User: The target is archaeal large ribosomal subunit protein eL20.

Target sequence: MKAFKVTGTFQMGRMTQHFSKEVISKDKNGATETILSDLGSKHKVKRYQISIKEVVELKPEDITDTIVSHKLGEI

Starting antibody Fv, numbered sequentially along each chain: VH: QVQLVQSGAEVKKPGASVKVSCKASGYTDDNVVYSWVRQAPGQGIEWMGWIYVLFDLTNYAQKVQGRVTMTTDRSTSTAYMDLRSLRSDDTAVYYCARKEVLLNPSERNKESKVVWGQGTTVTVSS VL: DVVMTQSPLSLPVTLGQPASISCRSSQSLVDSDGDTALNWFQQRPGQSPRRLIYKASNRSSGVPDRFSGSGSGTDFTLKISRVEAEDVGFYYCMQYLKSPNTFGGGTKVEIK

A model of the two together, with the target as the first chain:
């Protein structure tokens, strides 16, 4: 399992919405599928309306800095 | 249905070290955080730090930085907290807590499930 | 460090009556998602802590509905609508927005 940052855009009426999301997955394909499914479910957009710009594997130190690290400490 | 069982009570002299174990039984997953807290007699709860098993990331309270090491053994599903250069004010009950990490967008509204160990009393006296 | 201030330190209550515990943080606990990084814990005598409330107002699984949390920003309240004998013990708020995690000093609930 690895951490990925997925960035891109989707169409919301006449507006282009930008997104940047972090996900845990085995590979880039899994990360992309998770984001496409989440965006389609949450915003009712079709996959052709979603443009993936970048899928980047996060380094361990970047996880602490970029994935809302305070959530790791919740108990 | 994970349960956490911690190692038994310890009596130590100042300057010694203690290593407390926290073994998870039942279904285990590496996408988890073990947090450690302690509670001195008659006192409140003090956070010591956490370890994120999947990426081997640690975060320690500044008060114990340099004296504490948190590790895990994935093959036995056991977390460890090693505290060195013990002082009398390290006398406390030490607790571990284990939670599943919920960072994916689809999990944002889910309750993060947390399980606590039974506690380990560490007494540091001359 | 974020300072968590609880009041009262001791709260004697009559069985069946309401109880209210206050917690104040030295800075806002609202995160970038709009969630509040504040949990409430119960610690019965001789037991491990038990989470009652997460994200300021959500009751954890298995927690009786007589427990409720409210507040936002820096001021938070834990309420017990009708205190039962099993509610005796210590109650703590905890913030986890900023490292290190910090707890309030605790409130002892006891039956008078």
């Amino acid at each position: 399992m690895k951490a990925f940052k997925v960035t891109g855009t989707f169409q919301m009426g006449r507006m282009t919405q930008h997104f940047s999301k972090e996900v845990i997955s085995k590979d880039k394909n899994g990360a992309t599928e998770t984001i496409l499914s989440d965006l389609g479910s949450k915003h009712k957009v079709k996959r052709y309306q979603i443009s993936i710009k970048e899928v980047v594997e996060l380094k361990p130190e970047d996880i602490t800095d970029t994935i809302v690290s305070h959530k790791l400490g919740e108990i | 249905q994970v349960q956490l069982v911690q190692s038994g009570a310890e009596v130590k002299k100042p300057g010694a070290s203690v290593k407390v174990s926290c073994k998870a039984s039942g279904y285990t997953d590496d996408n988890v955080v073990y947090s450690w807290v302690r509670q001195a007699p008659g006192q409140g709860i003090e956070w010591m730090g956490w370890i994120y098993v999947l990426f081997d990331l640690t975060n320690y309270a500044q008060k114990v930085q340099g004296r504490v090491t948190m590790t895990t053994d994935r093959s036995t599903s056991t977390a460890y907290m090693d505290l060195r250069s013990l002082r009398s004010d390290d006398t406390a009950v030490y607790y571990c807590a284990r939670k599943e990490v919920l960072l994916n967008p689809s999990e944002r509204n889910k309750e993060s499930k947390v399980v606590w160990g039974q506690g380990t009393t560490v007494t540091v006296s001359s | 460090d974020v300072v968590m201030t609880q009041s009262p330190l001791s709260l004697p209550v009559t069985l069946g009556q309401p109880a209210s515990i206050s917690c104040r943080s030295s800075q806002s606990l609202v995160d970038s998602d709009g969630d509040t990084a504040l949990n409430w814990f119960q610690q019965r005598p001789g037991q491990s802590p038990r989470r009652l409330i997460y994200k300021a107002s959500n009751r954890s699984s298995g927690v009786p509905d007589r427990f409720s949390g409210s507040g936002s920003g820096t001021d938070f309240t834990l309420k017990i609508s009708r205190v039962e004998a099993e509610d005796v013990g210590f109650y703590y708020c905890m913030q986890y927005l900023k490292s290190p995690n910090t707890f309030g000093g605790g409130t002892k609930v006891e039956i008078k």

Model: All structures and binding effects discussed here are computed predictions rather than laboratory measurements.

User: Heavy-chain L54 rests against target M1, and light-chain N101 hydrogen-bonds to the backbone of target G73. Could heavy-chain L54F/light-chain N101R boost binding?

Model: No, it is predicted to reduce binding. No reliable bound structure emerges, so the new contacts are unknown. Both replacements are larger, and either might crowd its site.

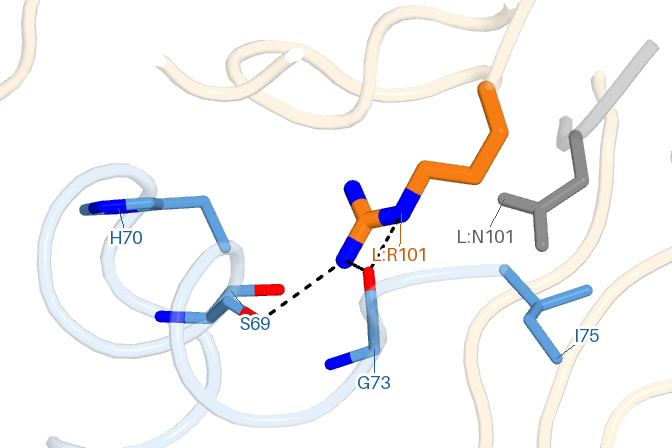
Light-chain N101R near target S69, H70, G73 and I75, with the old side chain gray, the new one orange and target residues blue. Throughout, dashed lines are the polar contacts of just the one model drawn; the discussion ignores those that don't recur across predictions.

User: Heavy-chain W50 contacts target L72, while light-chain Y96 lies against target H70 and E74. Suppose heavy-chain W50I/light-chain Y96D are introduced. What happens?

Model: Predicted binding weakens sharply, and the mutant cannot be placed with confidence. Losing two aromatic rings probably removes packing surface, and the aspartate may repel target E74.

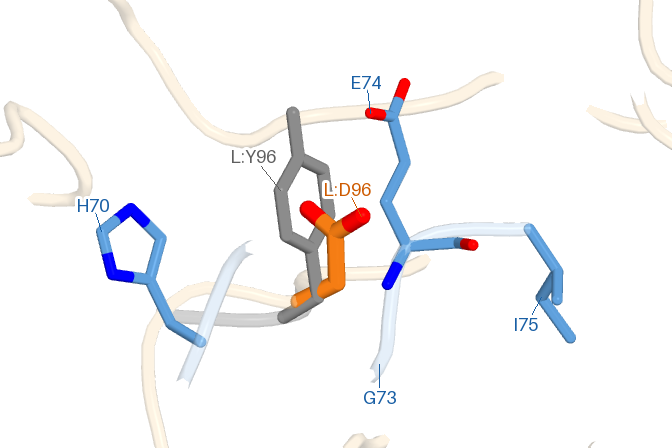
Light-chain Y96D overlaid on the earlier design's pose, with target H70, G73, E74 and I75.

User: Heavy-chain N104 touches target V23 and hydrogen-bonds to the backbone of target I24; light-chain Y96 meets target H70 and E74. Which binds more tightly, heavy-chain N104L/light-chain Y96E or the incumbent?

Model: The incumbent, still the starting design, by a wide predicted margin. The mutant's placement is uncertain. Again an acid replaces the tyrosine beside target E74, suggesting a poor match, though leucine's inability to form side-chain hydrogen bonds may also matter.

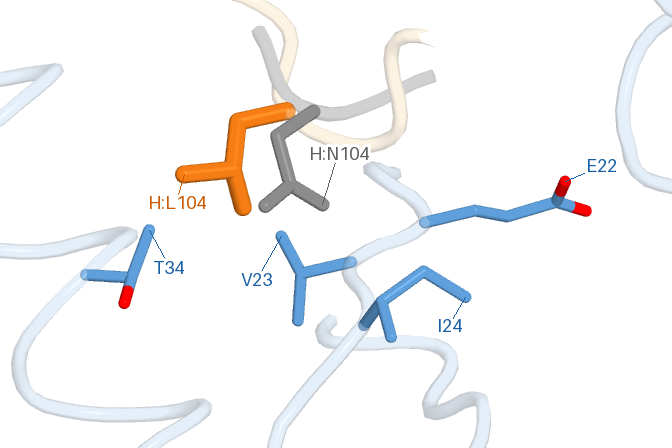
Heavy-chain N104L overlaid on the earlier design's pose, with target E22, V23, I24 and T34.

User: Heavy-chain K99 hydrogen-bonds to the target backbone at K71 and contacts target L72 and E74. Light-chain A37 grazes target H70. Up, down or flat: binding after heavy-chain K99Y/light-chain A37L?

Model: Flat in the prediction, so the incumbent stays. The tyrosine bonds to the target backbone at L72, E74 and I75, and the leucine settles against target H70. Light-chain D31 and N39 lose hydrogen bonds, which may cancel those gains.

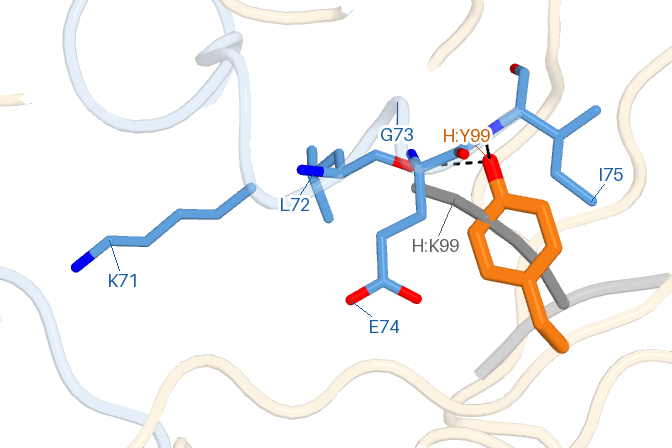
Heavy-chain K99Y beside target K71 through I75.

User: Heavy-chain S35 contacts target I75, and heavy-chain S106 brushes target D38. Could heavy-chain S35A/S106R strengthen binding?

Model: No, modelled binding stays level, and neither mutation is kept. The alanine only just reaches target I75. The arginine merely skims target D38 without forming a salt bridge, so its charge probably adds little.

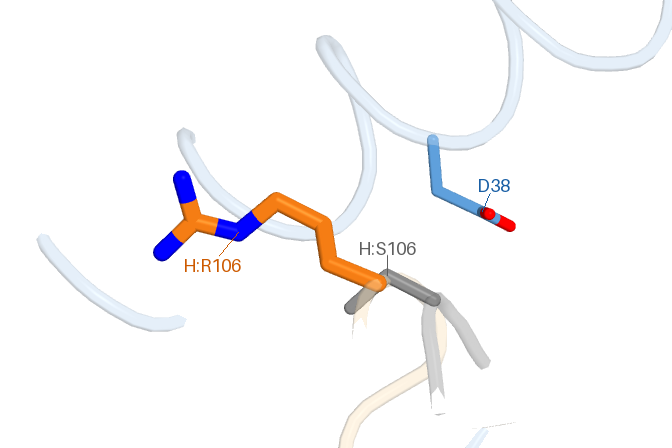
Heavy-chain S106R with target D38.

User: Heavy-chain D56 has no lasting target contact, and heavy-chain S106 brushes target D38. Suppose the binder carries heavy-chain D56G/S106L. How does binding respond?

Model: It is predicted to improve, and this mutant becomes the incumbent. The glycine makes no stable contact, the leucine only grazes target S37, and heavy-chain N104 loses its bond to target I24. These contacts do not explain the gain.

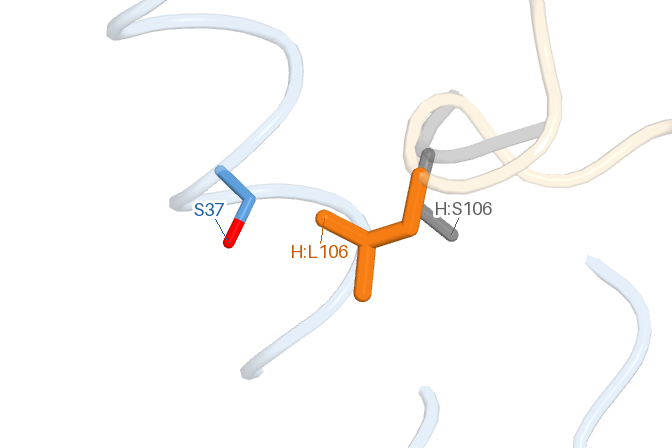
Heavy-chain S106L near target S37, with the old binder overlaid on the new pose.

User: Heavy-chain K99 now bonds to the target backbone at K71 and E74 and lies against target L72 and E74. Heavy-chain N104 skims target T34. Which binds more tightly, heavy-chain K99R/N104G or the incumbent?

Model: The incumbent, by prediction. The arginine adds a bond to the backbone of target L72 but stops packing against that residue. The glycine may also loosen CDR-H3, the third heavy-chain binding loop, making it costlier to order on binding.

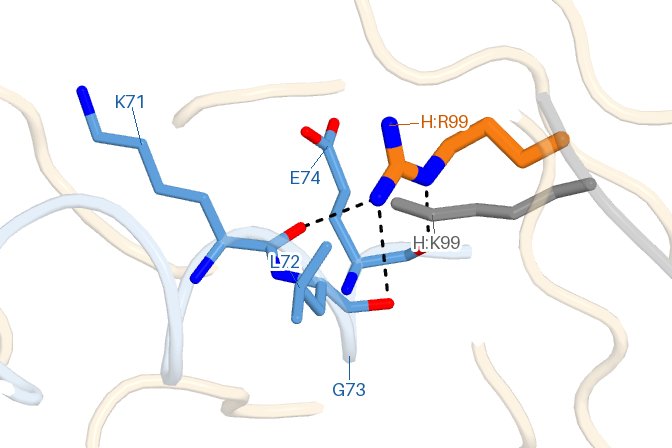
Heavy-chain K99R beside target K71 through E74.

User: Heavy-chain Y52 leans on target L72, and light-chain N39 hydrogen-bonds to target E74 and the backbone of target I75. After heavy-chain Y52N/light-chain N39K, does the binder attach better?

Model: No, it is expected to attach far less well, and no dependable structure results. A lysine near target E74 looks attractive on charge alone, but it may not reproduce asparagine's hydrogen bonds. The lost aromatic ring could equally be responsible.

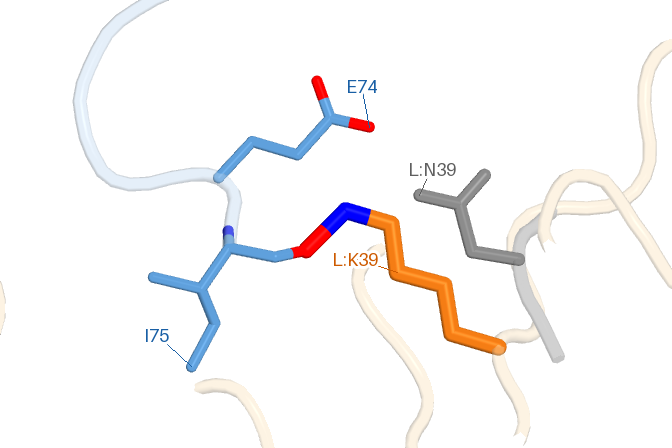
Light-chain N39K with target E74 and I75.

User: Heavy-chain L54 contacts target M1, and heavy-chain S112 just reaches target E74. Is binding up, down or flat after heavy-chain L54I/S112D?

Model: Down, as computed. The isoleucine keeps the contact with target M1. The aspartate puts negative charge near target E74, which also loses its salt bridge to light-chain R51, so less favorable electrostatics is a plausible cause.

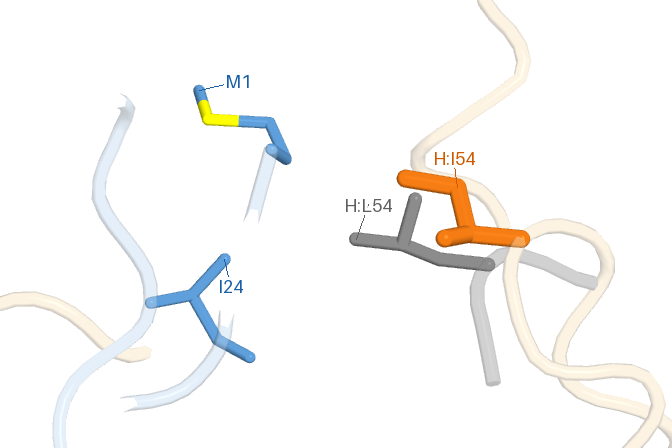
Heavy-chain L54I with target M1 and I24.

User: Heavy-chain V101 sits against target L72, and heavy-chain S112 grazes target E74. Could heavy-chain V101M/S112N boost binding?

Model: No, predicted binding stays level, and the incumbent remains. The methionine still meets target L72, and the asparagine only brushes target E74. Tolerance of this neutral amide fits the idea that aspartate's charge is unwelcome here, although the accompanying mutations differ.

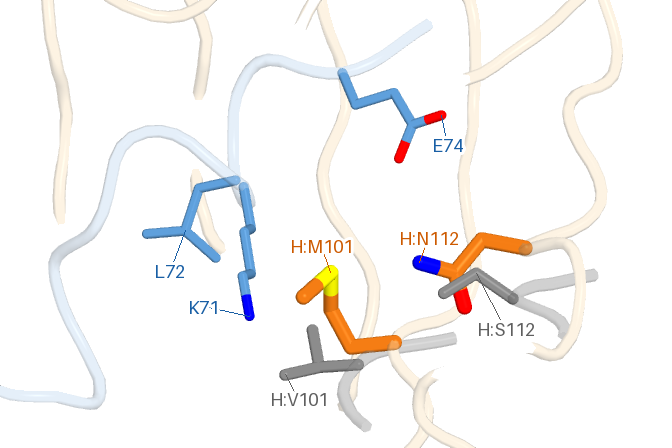
Heavy-chain V101M/S112N with target K71, L72 and E74.

User: Heavy-chain W50 touches target L72, and light-chain Y96 contacts target H70 and E74. Suppose heavy-chain W50V/light-chain Y96T go in. What happens to binding?

Model: It is predicted to weaken. The valine scarcely reaches target V68 and L72, the threonine only skims target E74, and light-chain D31 lets go of target H70. Short branched side chains apparently cannot fill the space the rings occupy.

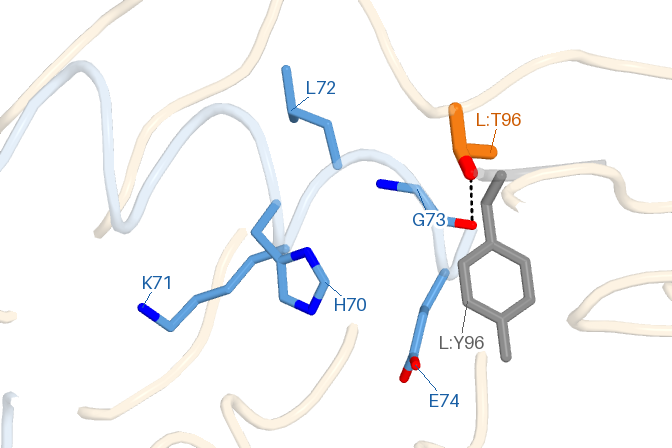
Light-chain Y96T beside target H70 through E74.

User: Heavy-chain K99 bonds to the target backbone at K71 and E74 and contacts target L72 and E74; heavy-chain L102 has no regular target partner. Which holds the target more tightly, heavy-chain K99P/L102P or the incumbent?

Model: The mutant is predicted to, and it becomes the incumbent. Heavy-chain P99 only grazes target E74, and heavy-chain P102 makes no lasting contact. The binder shifts, however, bringing heavy-chain W50 against target T64 and heavy-chain Y52 against target I63 and V68. Proline restricts the backbone, so the pair may shape CDR-H3 in a way that lets these rings cover more of the target's helical surface.

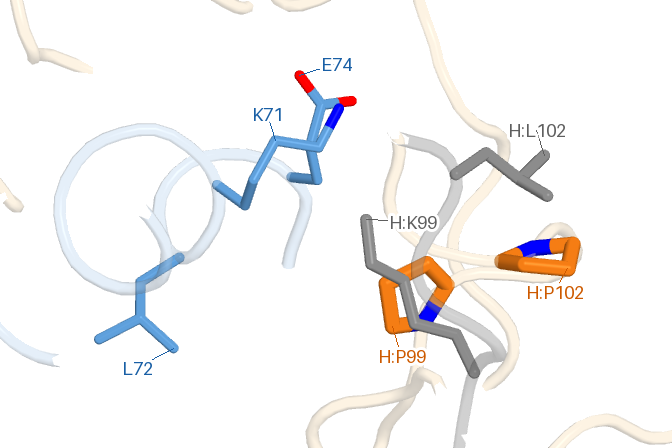
Heavy-chain K99P/L102P with target K71, L72 and E74.

User: Light-chain D33 now lacks a stable target contact, while light-chain M94 rests on target I75. Does light-chain D33N/M94V attach better than the incumbent?

Model: No, it attaches less well in the prediction. Neither new residue holds a target contact. Valine may be too short to reach target I75, though its effect is not separated from that of the lost charge.

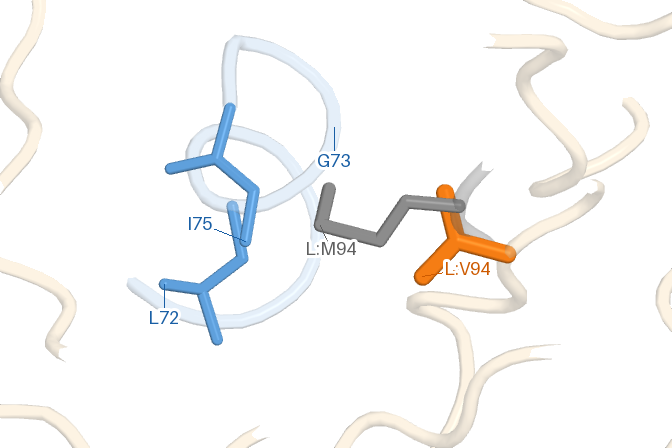
Light-chain M94V with target L72, G73 and I75.

User: Heavy-chain N104 brushes target K71, and heavy-chain V114 lies against target E74 and I75. Up, down or flat after heavy-chain N104Y/V114A?

Model: Up, by a large predicted margin, making this the incumbent. The tyrosine packs against target I24, the alanine retains target I75, and heavy-chain N31 and V33 pick up contacts with target K71. The ring plausibly covers a hydrophobic patch on the target strand, while the alanine may ease the fit of the target's tail. Neither can be credited alone.

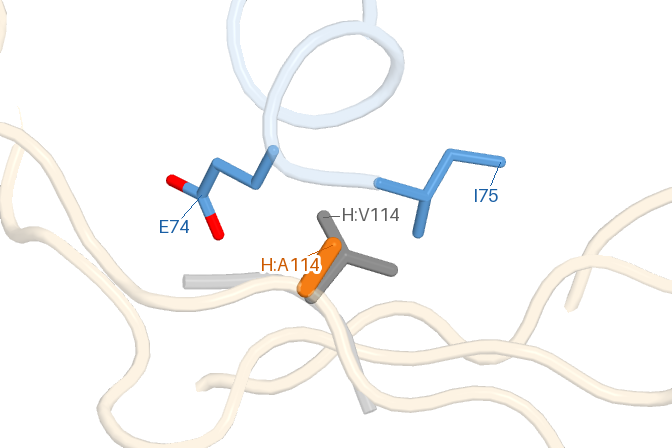
Heavy-chain V114A with target E74 and I75.

User: Heavy-chain L103 makes backbone hydrogen bonds to target K71 and E74 and rests on the latter. Heavy-chain L106 nestles among target K21, I35 and D38, with a backbone bond to target K42. Could heavy-chain L103D/L106F boost binding?

Model: No, computed binding falls steeply. Neither replacement keeps a stable contact, and heavy-chain Y104 and P105 both lose target I24. An acid near target E74, a bulky ring in the leucine's niche, or both may dislodge the loop.

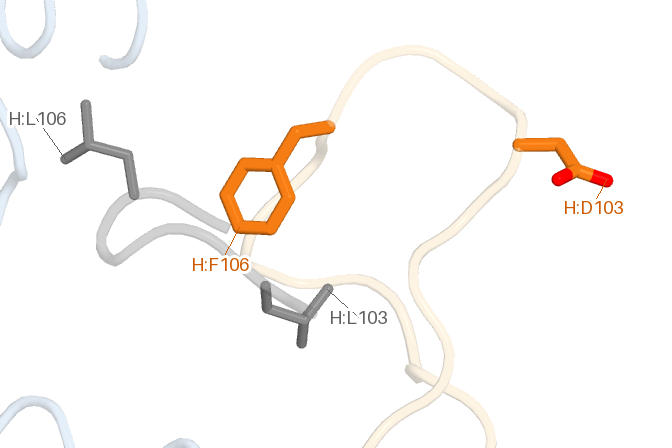
Heavy-chain L103D/L106F, with the old binder overlaid on the new pose and no target residue near enough to draw.

User: Heavy-chain Y52 contacts target I63, I67, V68 and K71, while light-chain M94 skims target L72. Suppose heavy-chain Y52P/light-chain M94E are introduced. What follows?

Model: Binding is expected to weaken greatly, with no trustworthy bound arrangement. Proline removes a well-packed ring and may distort CDR-H2, while glutamate may bring charge into nonpolar surroundings.

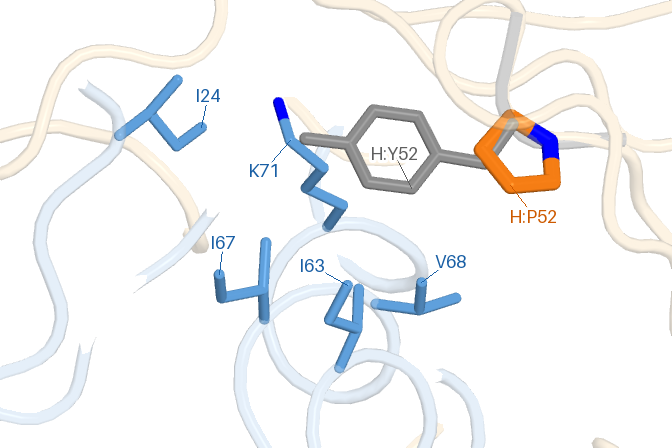
Heavy-chain Y52P overlaid on the earlier design's pose, with target I24, I63, I67, V68 and K71.

User: Heavy-chain F55 covers target M1, K2, A3 and I63, and heavy-chain L106 engages target K21, I35, D38 and K42. Which binds more tightly, heavy-chain F55D/L106S or the incumbent?

Model: The incumbent is predicted to bind far more tightly. The mutant's contacts cannot be assigned reliably, but trading two hydrophobic side chains for small polar ones probably strips packing from two separate patches.

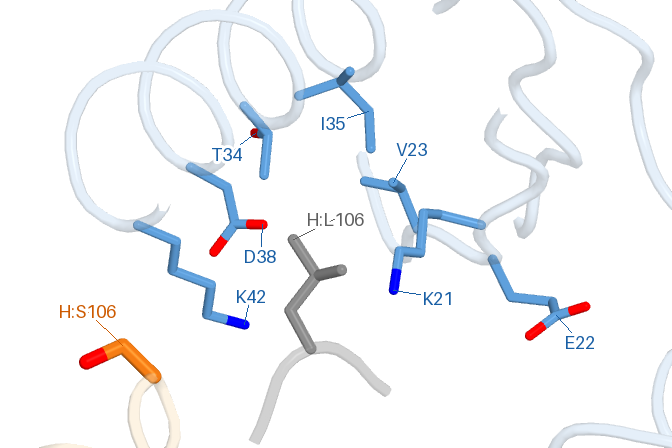
Heavy-chain L106S overlaid on the earlier design's pose, with target residues including K21, I35, D38 and K42.

User: Heavy-chain L106 has those same partners, and light-chain D33 grazes target H70. After heavy-chain L106F/light-chain D33N, does the binder attach better?

Model: No, modelled attachment is much weaker, even though the asparagine gains a hydrogen bond to target H70. The phenylalanine keeps the backbone bond to target K42 but meets target T34 in place of K21, I35 and D38. Both mutants carrying it lose that packing, which suggests that the ring fits poorly, although it is never tested alone.

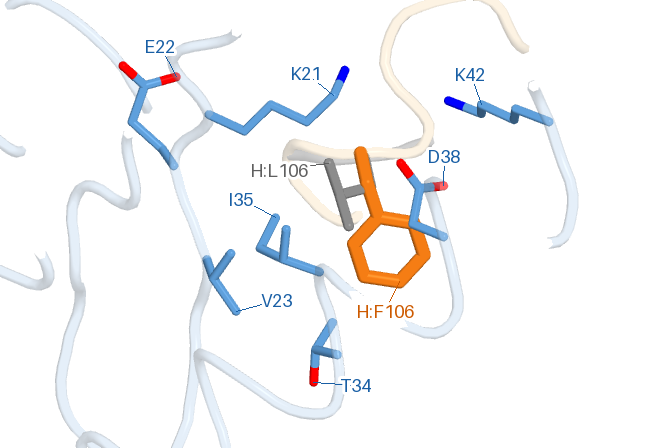
Heavy-chain L106F with target residues including K21, T34, I35, D38 and K42.

User: Which design is best overall?

Model: The one carrying heavy-chain D56G/K99P/L102P/N104Y/S106L/V114A, with the light chain unchanged. It is predicted to bind far better than the start, and its interface is modelled with confidence.

Final sequence: VH: QVQLVQSGAEVKKPGASVKVSCKASGYTDDNVVYSWVRQAPGQGIEWMGWIYVLFGLTNYAQKVQGRVTMTTDRSTSTAYMDLRSLRSDDTAVYYCARPEVPLYPLERNKESKAVWGQGTTVTVSS VL: DVVMTQSPLSLPVTLGQPASISCRSSQSLVDSDGDTALNWFQQRPGQSPRRLIYKASNRSSGVPDRFSGSGSGTDFTLKISRVEAEDVGFYYCMQYLKSPNTFGGGTKVEIK

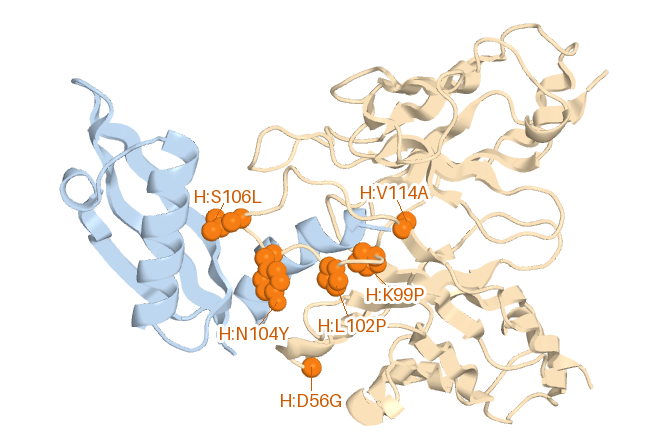
The whole final complex, with the target pale blue, the binder pale orange and side chains that differ from the start as orange spheres.

User: What does this target want from a binder?

Model: The predictions favor aromatic cover for its hydrophobic surface. Heavy-chain W50 and Y52 together span target I63, T64, I67, V68 and L72. Heavy-chain F55 covers the target's first residues, and light-chain Y96 meets target L72 and G73. Polar contacts complement this packing: heavy-chain N31 hydrogen-bonds to target K71, heavy-chain R108 forms a salt bridge with target E22, and light-chain N39 and R51 bond to the backbone of the target's tail.

In heavy-chain CDR-H3, they favor prolines at 99 and 102, leucine at 103, tyrosine at 104 against target I24, leucine at 106 against target I35, and a small alanine at 114 beside target I75. Because the mutations come in pairs, these individual preferences are inferences, as is any benefit from heavy-chain G56.

The predictions argue against shrinking the interface aromatics, putting phenylalanine or serine at heavy-chain 106, and introducing acids near target E74 or against hydrophobic patches. An extra hydrogen bond does not by itself promise better computed binding; loop shape and close packing appear to matter more.